Q: What is the starting design, and how does it sit on its target?

The target is a MobB (molybdopterin-guanine dinucleotide biosynthesis protein B) domain-containing protein from Methanomicrobiales: MKVIQLAGRSNSGKTTFIKKLIPELNKVGPVGVIKHLGDHDYILEKGKDSTVFFEAGAHISIGIDSTKSVIALHNDSLEEMLTFLFRQGISFAVIEGFKKRSFKKIVLGELETENSLLINPDIPTVLNALDLFDDFYPQALTE

The binder is a nanobody, numbered sequentially along its chain: EVQLVESGGGLVQAGGSLRLSCVASGITVSGRPLAWYRQPPGNERDWVATIDGGKIAYADSVKGRFTVSRDNAKNTLYLQMNSLEPEDTATYYCWDPQNAIWGQGTLVTVSS

Backbone model:
Amino acid sequence: MKVIQLAGRSNSGKTTFIKKLIPELNKVGPVGVIKHLGDHDYILEKGKDSTVFFEAGAHISIGIDSTKSVIALHNDSLEEMLTFLFRQGISFAVIEGFKKRSFKKIVLGELETENSLLINPDIPTVLNALDLFDDFYPQALTE
Amino acid sequence: EVQLVESGGGLVQAGGSLRLSCVASGITVSGRPLAWYRQPPGNERDWVATIDGGKIAYADSVKGRFTVSRDNAKNTLYLQMNSLEPEDTATYYCWDPQNAIWGQGTLVTVSS
Repeated sequence: MKVIQLAGRSNSGKTTFIKKLIPELNKVGPVGVIKHLGDHDYILEKGKDSTVFFEAGAHISIGIDSTKSVIALHNDSLEEMLTFLFRQGISFAVIEGFKKRSFKKIVLGELETENSLLINPDIPTVLNALDLFDDFYPQALTE
Repeated sequence: EVQLVESGGGLVQAGGSLRLSCVASGITVSGRPLAWYRQPPGNERDWVATIDGGKIAYADSVKGRFTVSRDNAKNTLYLQMNSLEPEDTATYYCWDPQNAIWGQGTLVTVSS
């Protein structure tokens, strides 16, 4: 699974860039997205049974409709969420944030940071450089 | 201290060839991503190519005309530029993504 981390200051256009990148990546393989919310809490939809069950202490709550699922889980590990995406058969994990992680990244704007693989690229440039991004594999077991 | 020093730029006629060199110090060119960017006069820096291990990626505008290589013994990254066009006129920069370090650049001018 390729890991594509985006870095940039506020208003650098990271969210807009990711929205444009997703459909182009989907032509090559399935896409997963992870966003670091920082100190902000993710607001779950109130009044749904799945939210009620999660807030009551269920470790995982899954709401399933006719076409999709919504999952809430007590897990804040980037590595475990990347492992989840990998096991779902995701080809491209797009990460917005997690500035302490040293993945090869797309940098938007004038931010200077380590592992700046592509600086202010257009979408075709990212598609040409896909093989250069980091490969993620779940941590190997000792068995 | 990491330093990247480009050389080999100059004036060339359209259809001609040049080889650019980027000599690295404070790092080894093997086993890490290194890139070429170019800045046309009055424009922003554009990606040209990146090499990382056995993988190489090129911008569409240079595919089939430019080749990236390295000589580990000389700690040098190369850009072989063939079939040069006036649109290739730019200052060419070597880039180390890991340390976020640019070279000083070498000017390539392609005349018609």

A: Every structure and effect described here is a computed prediction, not a measurement. The binder's CDR3 lies along the target's Asn115 to Ile119 loop, where framework Tyr37 hydrogen-bonds to the backbone of Ile119. CDR2 and framework Trp47 cover the target's helical stretch from Thr125 to Leu132. The starting design is the first template, the design on which substitutions are made.

Q: CDR3 Pro97 packs against target Ser116 and Leu117 and makes backbone hydrogen bonds with Asn115 and Ser116. True or false: Pro97 to Arg weakens predicted binding.

A: True, greatly. No reliable pose emerges. Proline's ring may hold CDR3 in shape for backbone pairing, which flexible arginine would not.

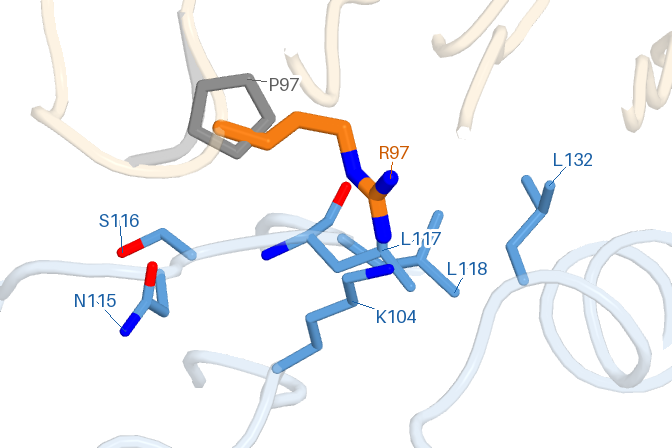
Pro97 to Arg, laid onto the earlier pose near target Asn115, Ser116 and Leu117, with the old side chain gray, the new one orange and target residues blue. Here and below, any dashes link polar atoms that lie close in one sampled model; the text follows the consensus of the predictions, so the two can differ.

Q: CDR2 Ala57 rests on target Ala129 and Leu132, while CDR3 Gln98 grazes Glu114 and Asn115. Do Ala57 to Val and Gln98 to Arg together render the binder less effective in the prediction?

A: Yes, far less, and its placement becomes uncertain. Branched valine may crowd the helix, but the two effects cannot be separated.

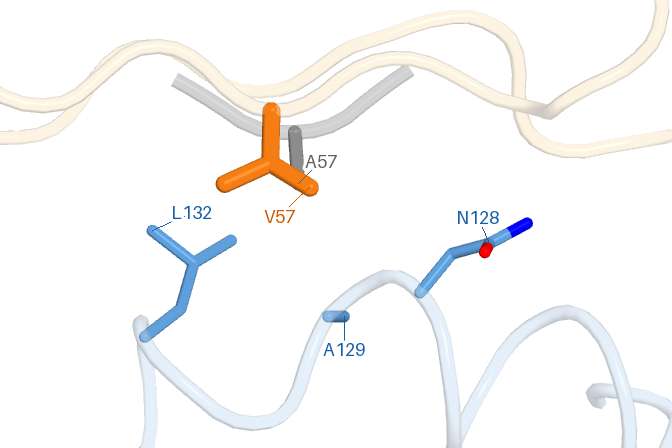
Ala57 to Val beside target Asn128, Ala129 and Leu132.

Q: CDR2 Asp52 forms a salt bridge with target Lys104. How is the candidate pairing Asp52 to Ser with Gln98 to Val predicted to fare: better, worse or tied?

A: Much worse, with no dependable pose. Serine lacks the charge that pairs with lysine, a plausible cost, though valine may contribute too.

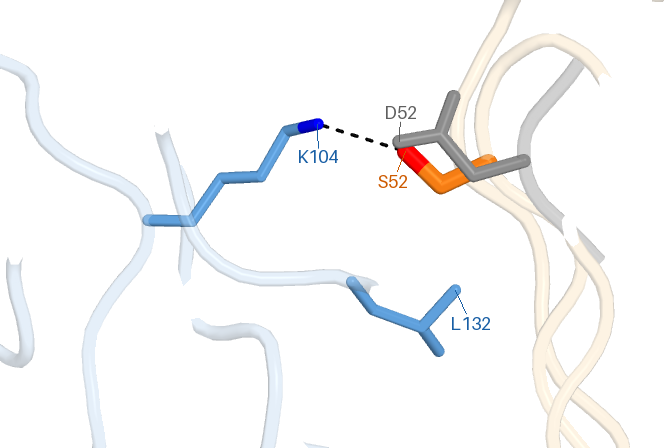
Asp52 to Ser near target Lys104 and Leu132.

Q: CDR2 Thr50 sits against target Leu132. Is predicted binding enhanced by Thr50 to Ile?

A: No, it is sharply diminished, and the binder has no clear placement. Isoleucine might seem a natural partner for leucine, but this spot may need threonine's smaller size or its hydroxyl.

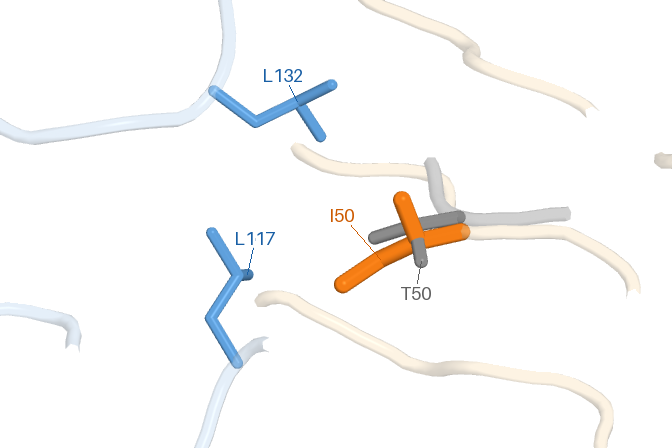
Thr50 to Ile near target Leu117 and Leu132.

Q: CDR3 Trp95 hydrogen-bonds to the backbone of target Ser116 and packs against Ile119. With Trp95 to Glu, plus Ala57 to Gln facing the helix, is the modelled binding tighter or looser than the template's?

A: Far looser, without a trustworthy pose. A charge replaces an aromatic ring beside hydrophobic Ile119, and position 57 grows. Either could be responsible.

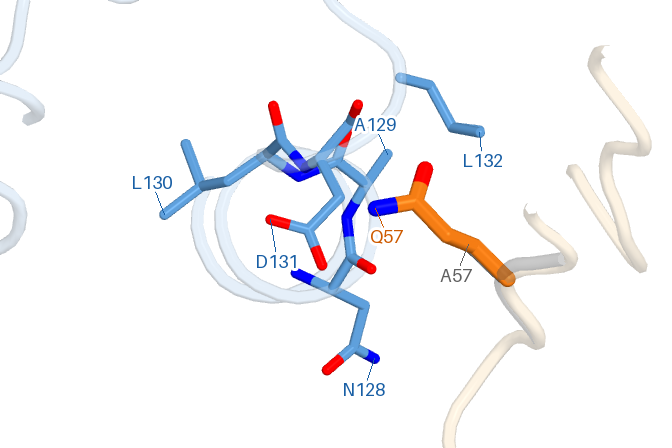
Ala57 to Gln, laid onto the earlier pose near target Asn128 to Leu132.

Q: Should Asp52 to Gly, alone at the salt bridge with target Lys104, count as a predicted gain in binding?

A: No, it is a large loss, and the pose is unresolved. Changing this residue is enough by itself, probably because the charge pair disappears, although glycine may also loosen CDR2.

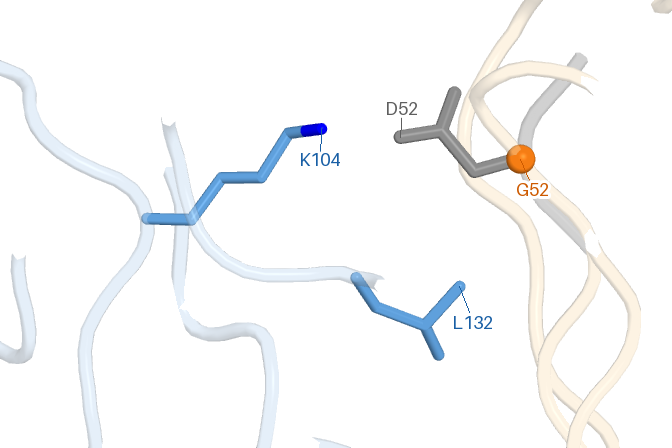
Asp52 to Gly, laid onto the earlier pose near target Lys104 and Leu132.

Q: True or false: Asp52 to Tyr, at that same salt bridge, makes a weaker predicted binder.

A: True, far weaker, with no convincing pose. Small and large neutral replacements fare alike, which points to the negative charge as what matters.

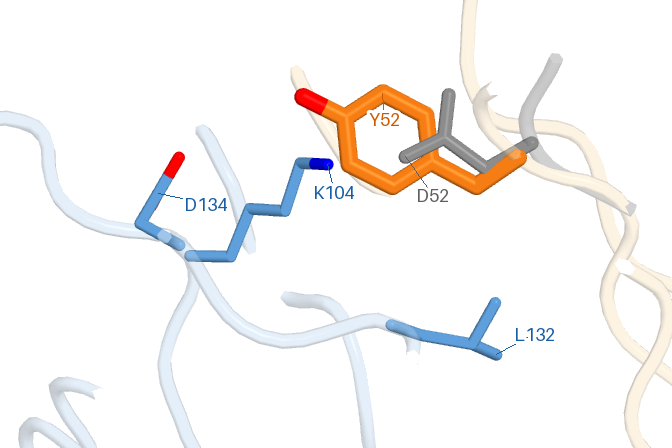
Asp52 to Tyr, laid onto the earlier pose near target Lys104, Leu132 and Asp134.

Q: CDR2 Ala59 only brushes target Asn128. Does Ala59 to Leu reduce the expected binding?

A: Yes, it does. Leucine finds no lasting contact, and the neighboring binder residue, Tyr58, loses its backbone hydrogen bond to Asn128. The extra bulk seems to nudge that backbone out of place.

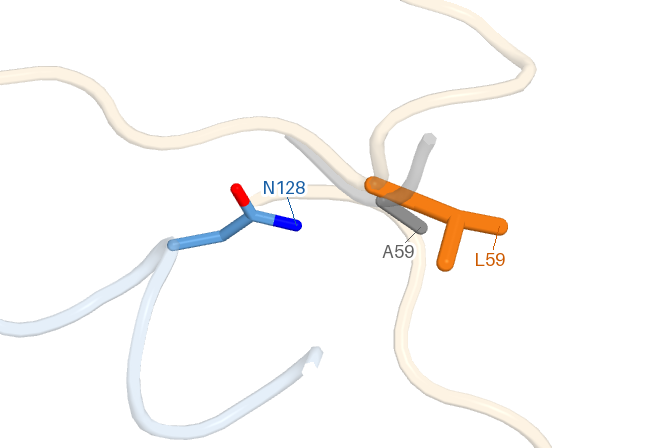
Ala59 to Leu beside target Asn128.

Q: Thr50 to Leu and Asp52 to Pro alter the contacts with target Leu132 and Lys104. Is the prediction better, worse or a tie?

A: Far worse, and no pose is well supported. Both positions are already sensitive on their own, and proline may additionally distort CDR2.

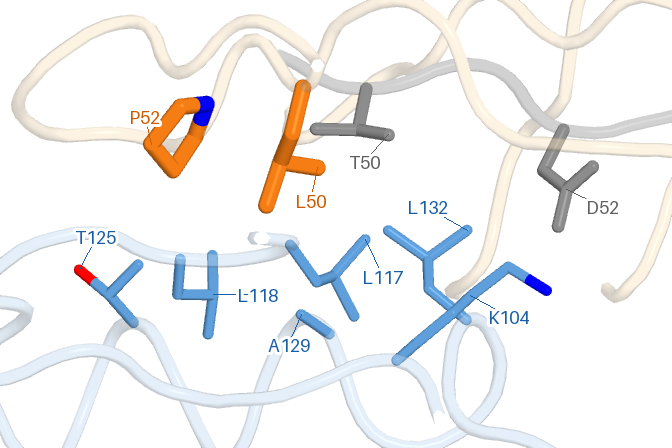
Thr50 to Leu and Asp52 to Pro near target Lys104, Leu117 and Leu132.

Q: CDR1 Pro33 lightly touches target Lys104 and Leu117. Does Pro33 to Asp, combined with Thr50 to Tyr against Leu132, enhance computed binding?

A: No, it falls steeply, leaving the placement in doubt. Any attraction between aspartate and Lys104 is not enough. Tyrosine's bulk or the loss of proline's rigidity could be the cause.

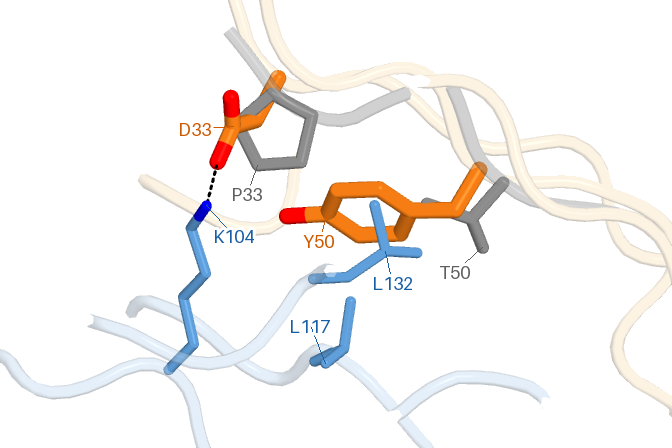
Thr50 to Tyr and Pro33 to Asp near target Lys104, Leu117 and Leu132.

Q: At those same positions, are Pro33 to Lys and Thr50 to Glu predicted to bind more tightly or more loosely than the template?

A: Much more loosely, again without a credible pose. Lysine could repel target Lys104, and glutamate would put a charge against hydrophobic Leu132. Neither is tested alone.

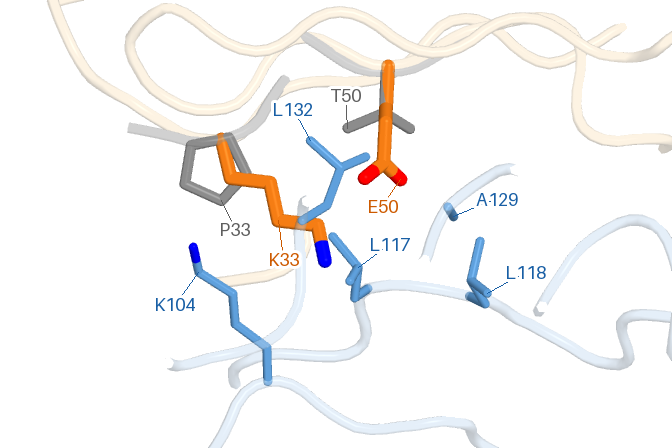
Pro33 to Lys and Thr50 to Glu, laid onto the earlier pose near target Lys104, Leu117 and Leu132.

Q: CDR2 Tyr58 hydrogen-bonds through its backbone to target Asn128, and Gln98 skims Glu114 and Asn115. Do Tyr58 to Trp and Gln98 to Lys amount to a predicted gain?

A: Yes, and this candidate becomes the template. Trp58 keeps the backbone bond, Lys98 still makes only glancing contact, and framework Trp102 stops packing against target Ile119. These contacts do not explain the gain. Lysine may be drawn toward Glu114, but neither substitution can be credited alone.

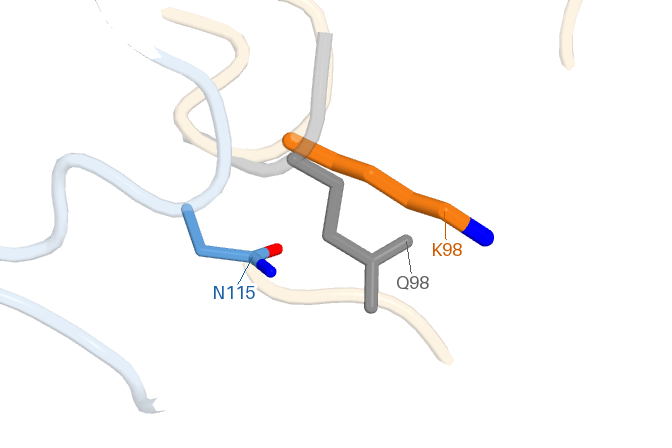
Gln98 to Lys beside target Asn115.

Q: True or false: Lys98 to Tyr, at that light contact with target Glu114 and Asn115, weakens modelled binding.

A: True, by a wide margin, even though tyrosine now packs against Asn115. An added contact need not help. This polar loop may suit lysine better than a bulky ring, though the contacts leave the reason open.

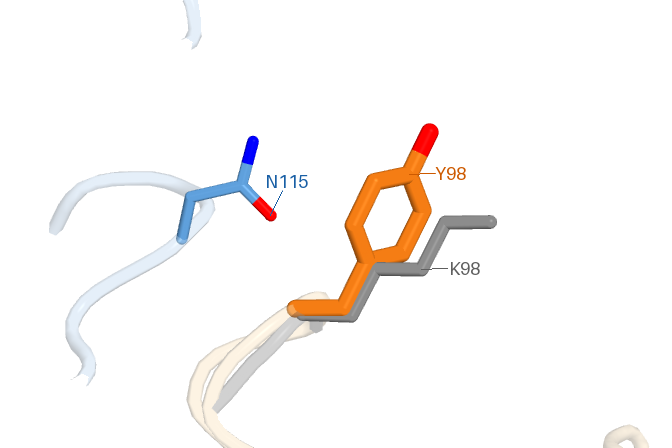
Lys98 to Tyr beside target Asn115.

Q: Trp95 starts out bonded to the backbone of target Ser116 and resting on Ile119. Does Trp95 to Phe make the binder less effective in the prediction?

A: No, more effective, and it joins Trp58 and Lys98 in the template. Phenylalanine cannot make the hydrogen bond, but packs against both Ser116 and Ile119. A compact, nonpolar ring apparently fits this loop better.

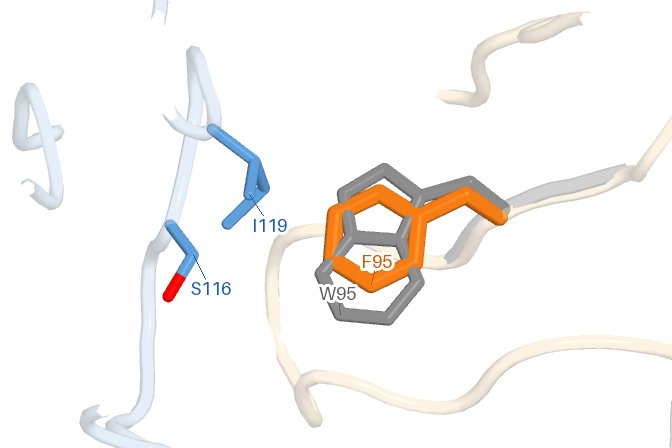
Trp95 to Phe against target Ser116 and Ile119.

Q: CDR2 Lys55 hydrogen-bonds to the backbone of target Asp131 and packs against Asp131 and Leu132, near the like-charged Lys2. Is Lys55 to Gly, with Thr50 to Tyr at Leu132, predicted to be better, worse or tied?

A: Far worse. The binder adopts a different pose, with Tyr50 against target Leu111 and Gly55 making no stable contact. Any relief of repulsion from Lys2 seems outweighed by losing the hold on the helix, though the blame cannot be divided.

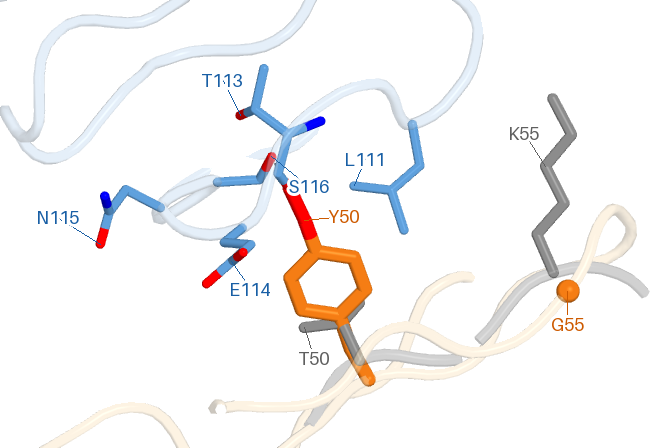
Thr50 to Tyr and Lys55 to Gly, with the old binder laid onto the new pose near target Leu111 and Thr113 to Ser116.

Q: Pro33 grazes target Lys104 and Leu117, and Phe95 lies on Ser116 and Ile119. Do Pro33 to Thr and Phe95 to Tyr enhance expected binding?

A: No, it drops greatly. Thr33 keeps the faint contacts, but Tyr95 packs only against Ile119. Binder Tyr37 also loses its packing on Ile119, as does Lys55 on Leu132. The added hydroxyl may fit poorly, or CDR1 may need its proline.

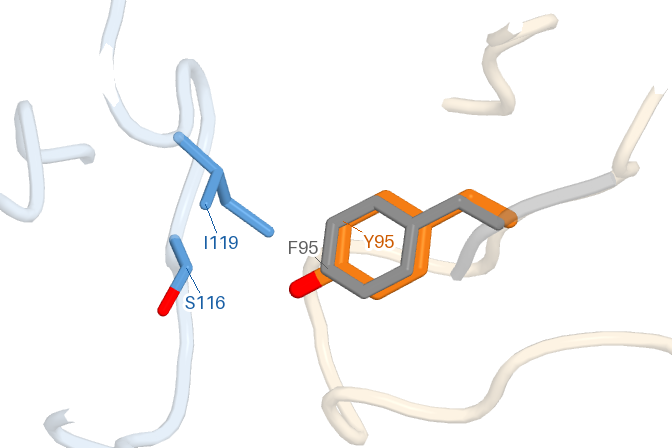
Phe95 to Tyr near target Ser116 and Ile119.

Q: Which design comes out best overall?

A: The template carrying Tyr58 to Trp, Trp95 to Phe and Gln98 to Lys. It is predicted to bind far better than the start, with moderate confidence in the interface. In its final model, Lys98 makes a backbone hydrogen bond with target Asn115, and Trp102 again packs against Ile119.

Its sequence is: EVQLVESGGGLVQAGGSLRLSCVASGITVSGRPLAWYRQPPGNERDWVATIDGGKIAWADSVKGRFTVSRDNAKNTLYLQMNSLEPEDTATYYCFDPKNAIWGQGTLVTVSS

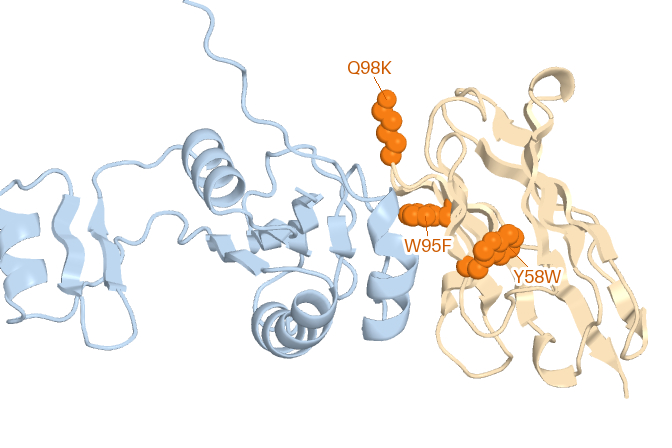
The final complex, with the target pale blue, the binder pale orange and side chains that differ from the start as orange spheres.

Q: What does this target want from a binder?

A: Along the target's Asn115 to Ile119 loop, the predictions favor backbone pairing from Pro97 and Lys98, with Phe95, Tyr37 and Trp102 gathered around Ile119. Opposite target Lys104, they favor the negative charge of Asp52. Against the helical stretch, they favor broad packing from Trp47, small residues at 50, 57 and 59, Lys55 reaching Asp131, and hydrogen bonds to Asn128 from Asp60 and the backbone of Trp58.

They argue against neutralizing Asp52, enlarging Thr50 or Ala59, putting arginine at 97 or placing tyrosine at 98. Replacing Pro33, Lys55 or Ala57, or putting glutamate or tyrosine at 95, also looks unfavorable, but that evidence comes only from paired substitutions.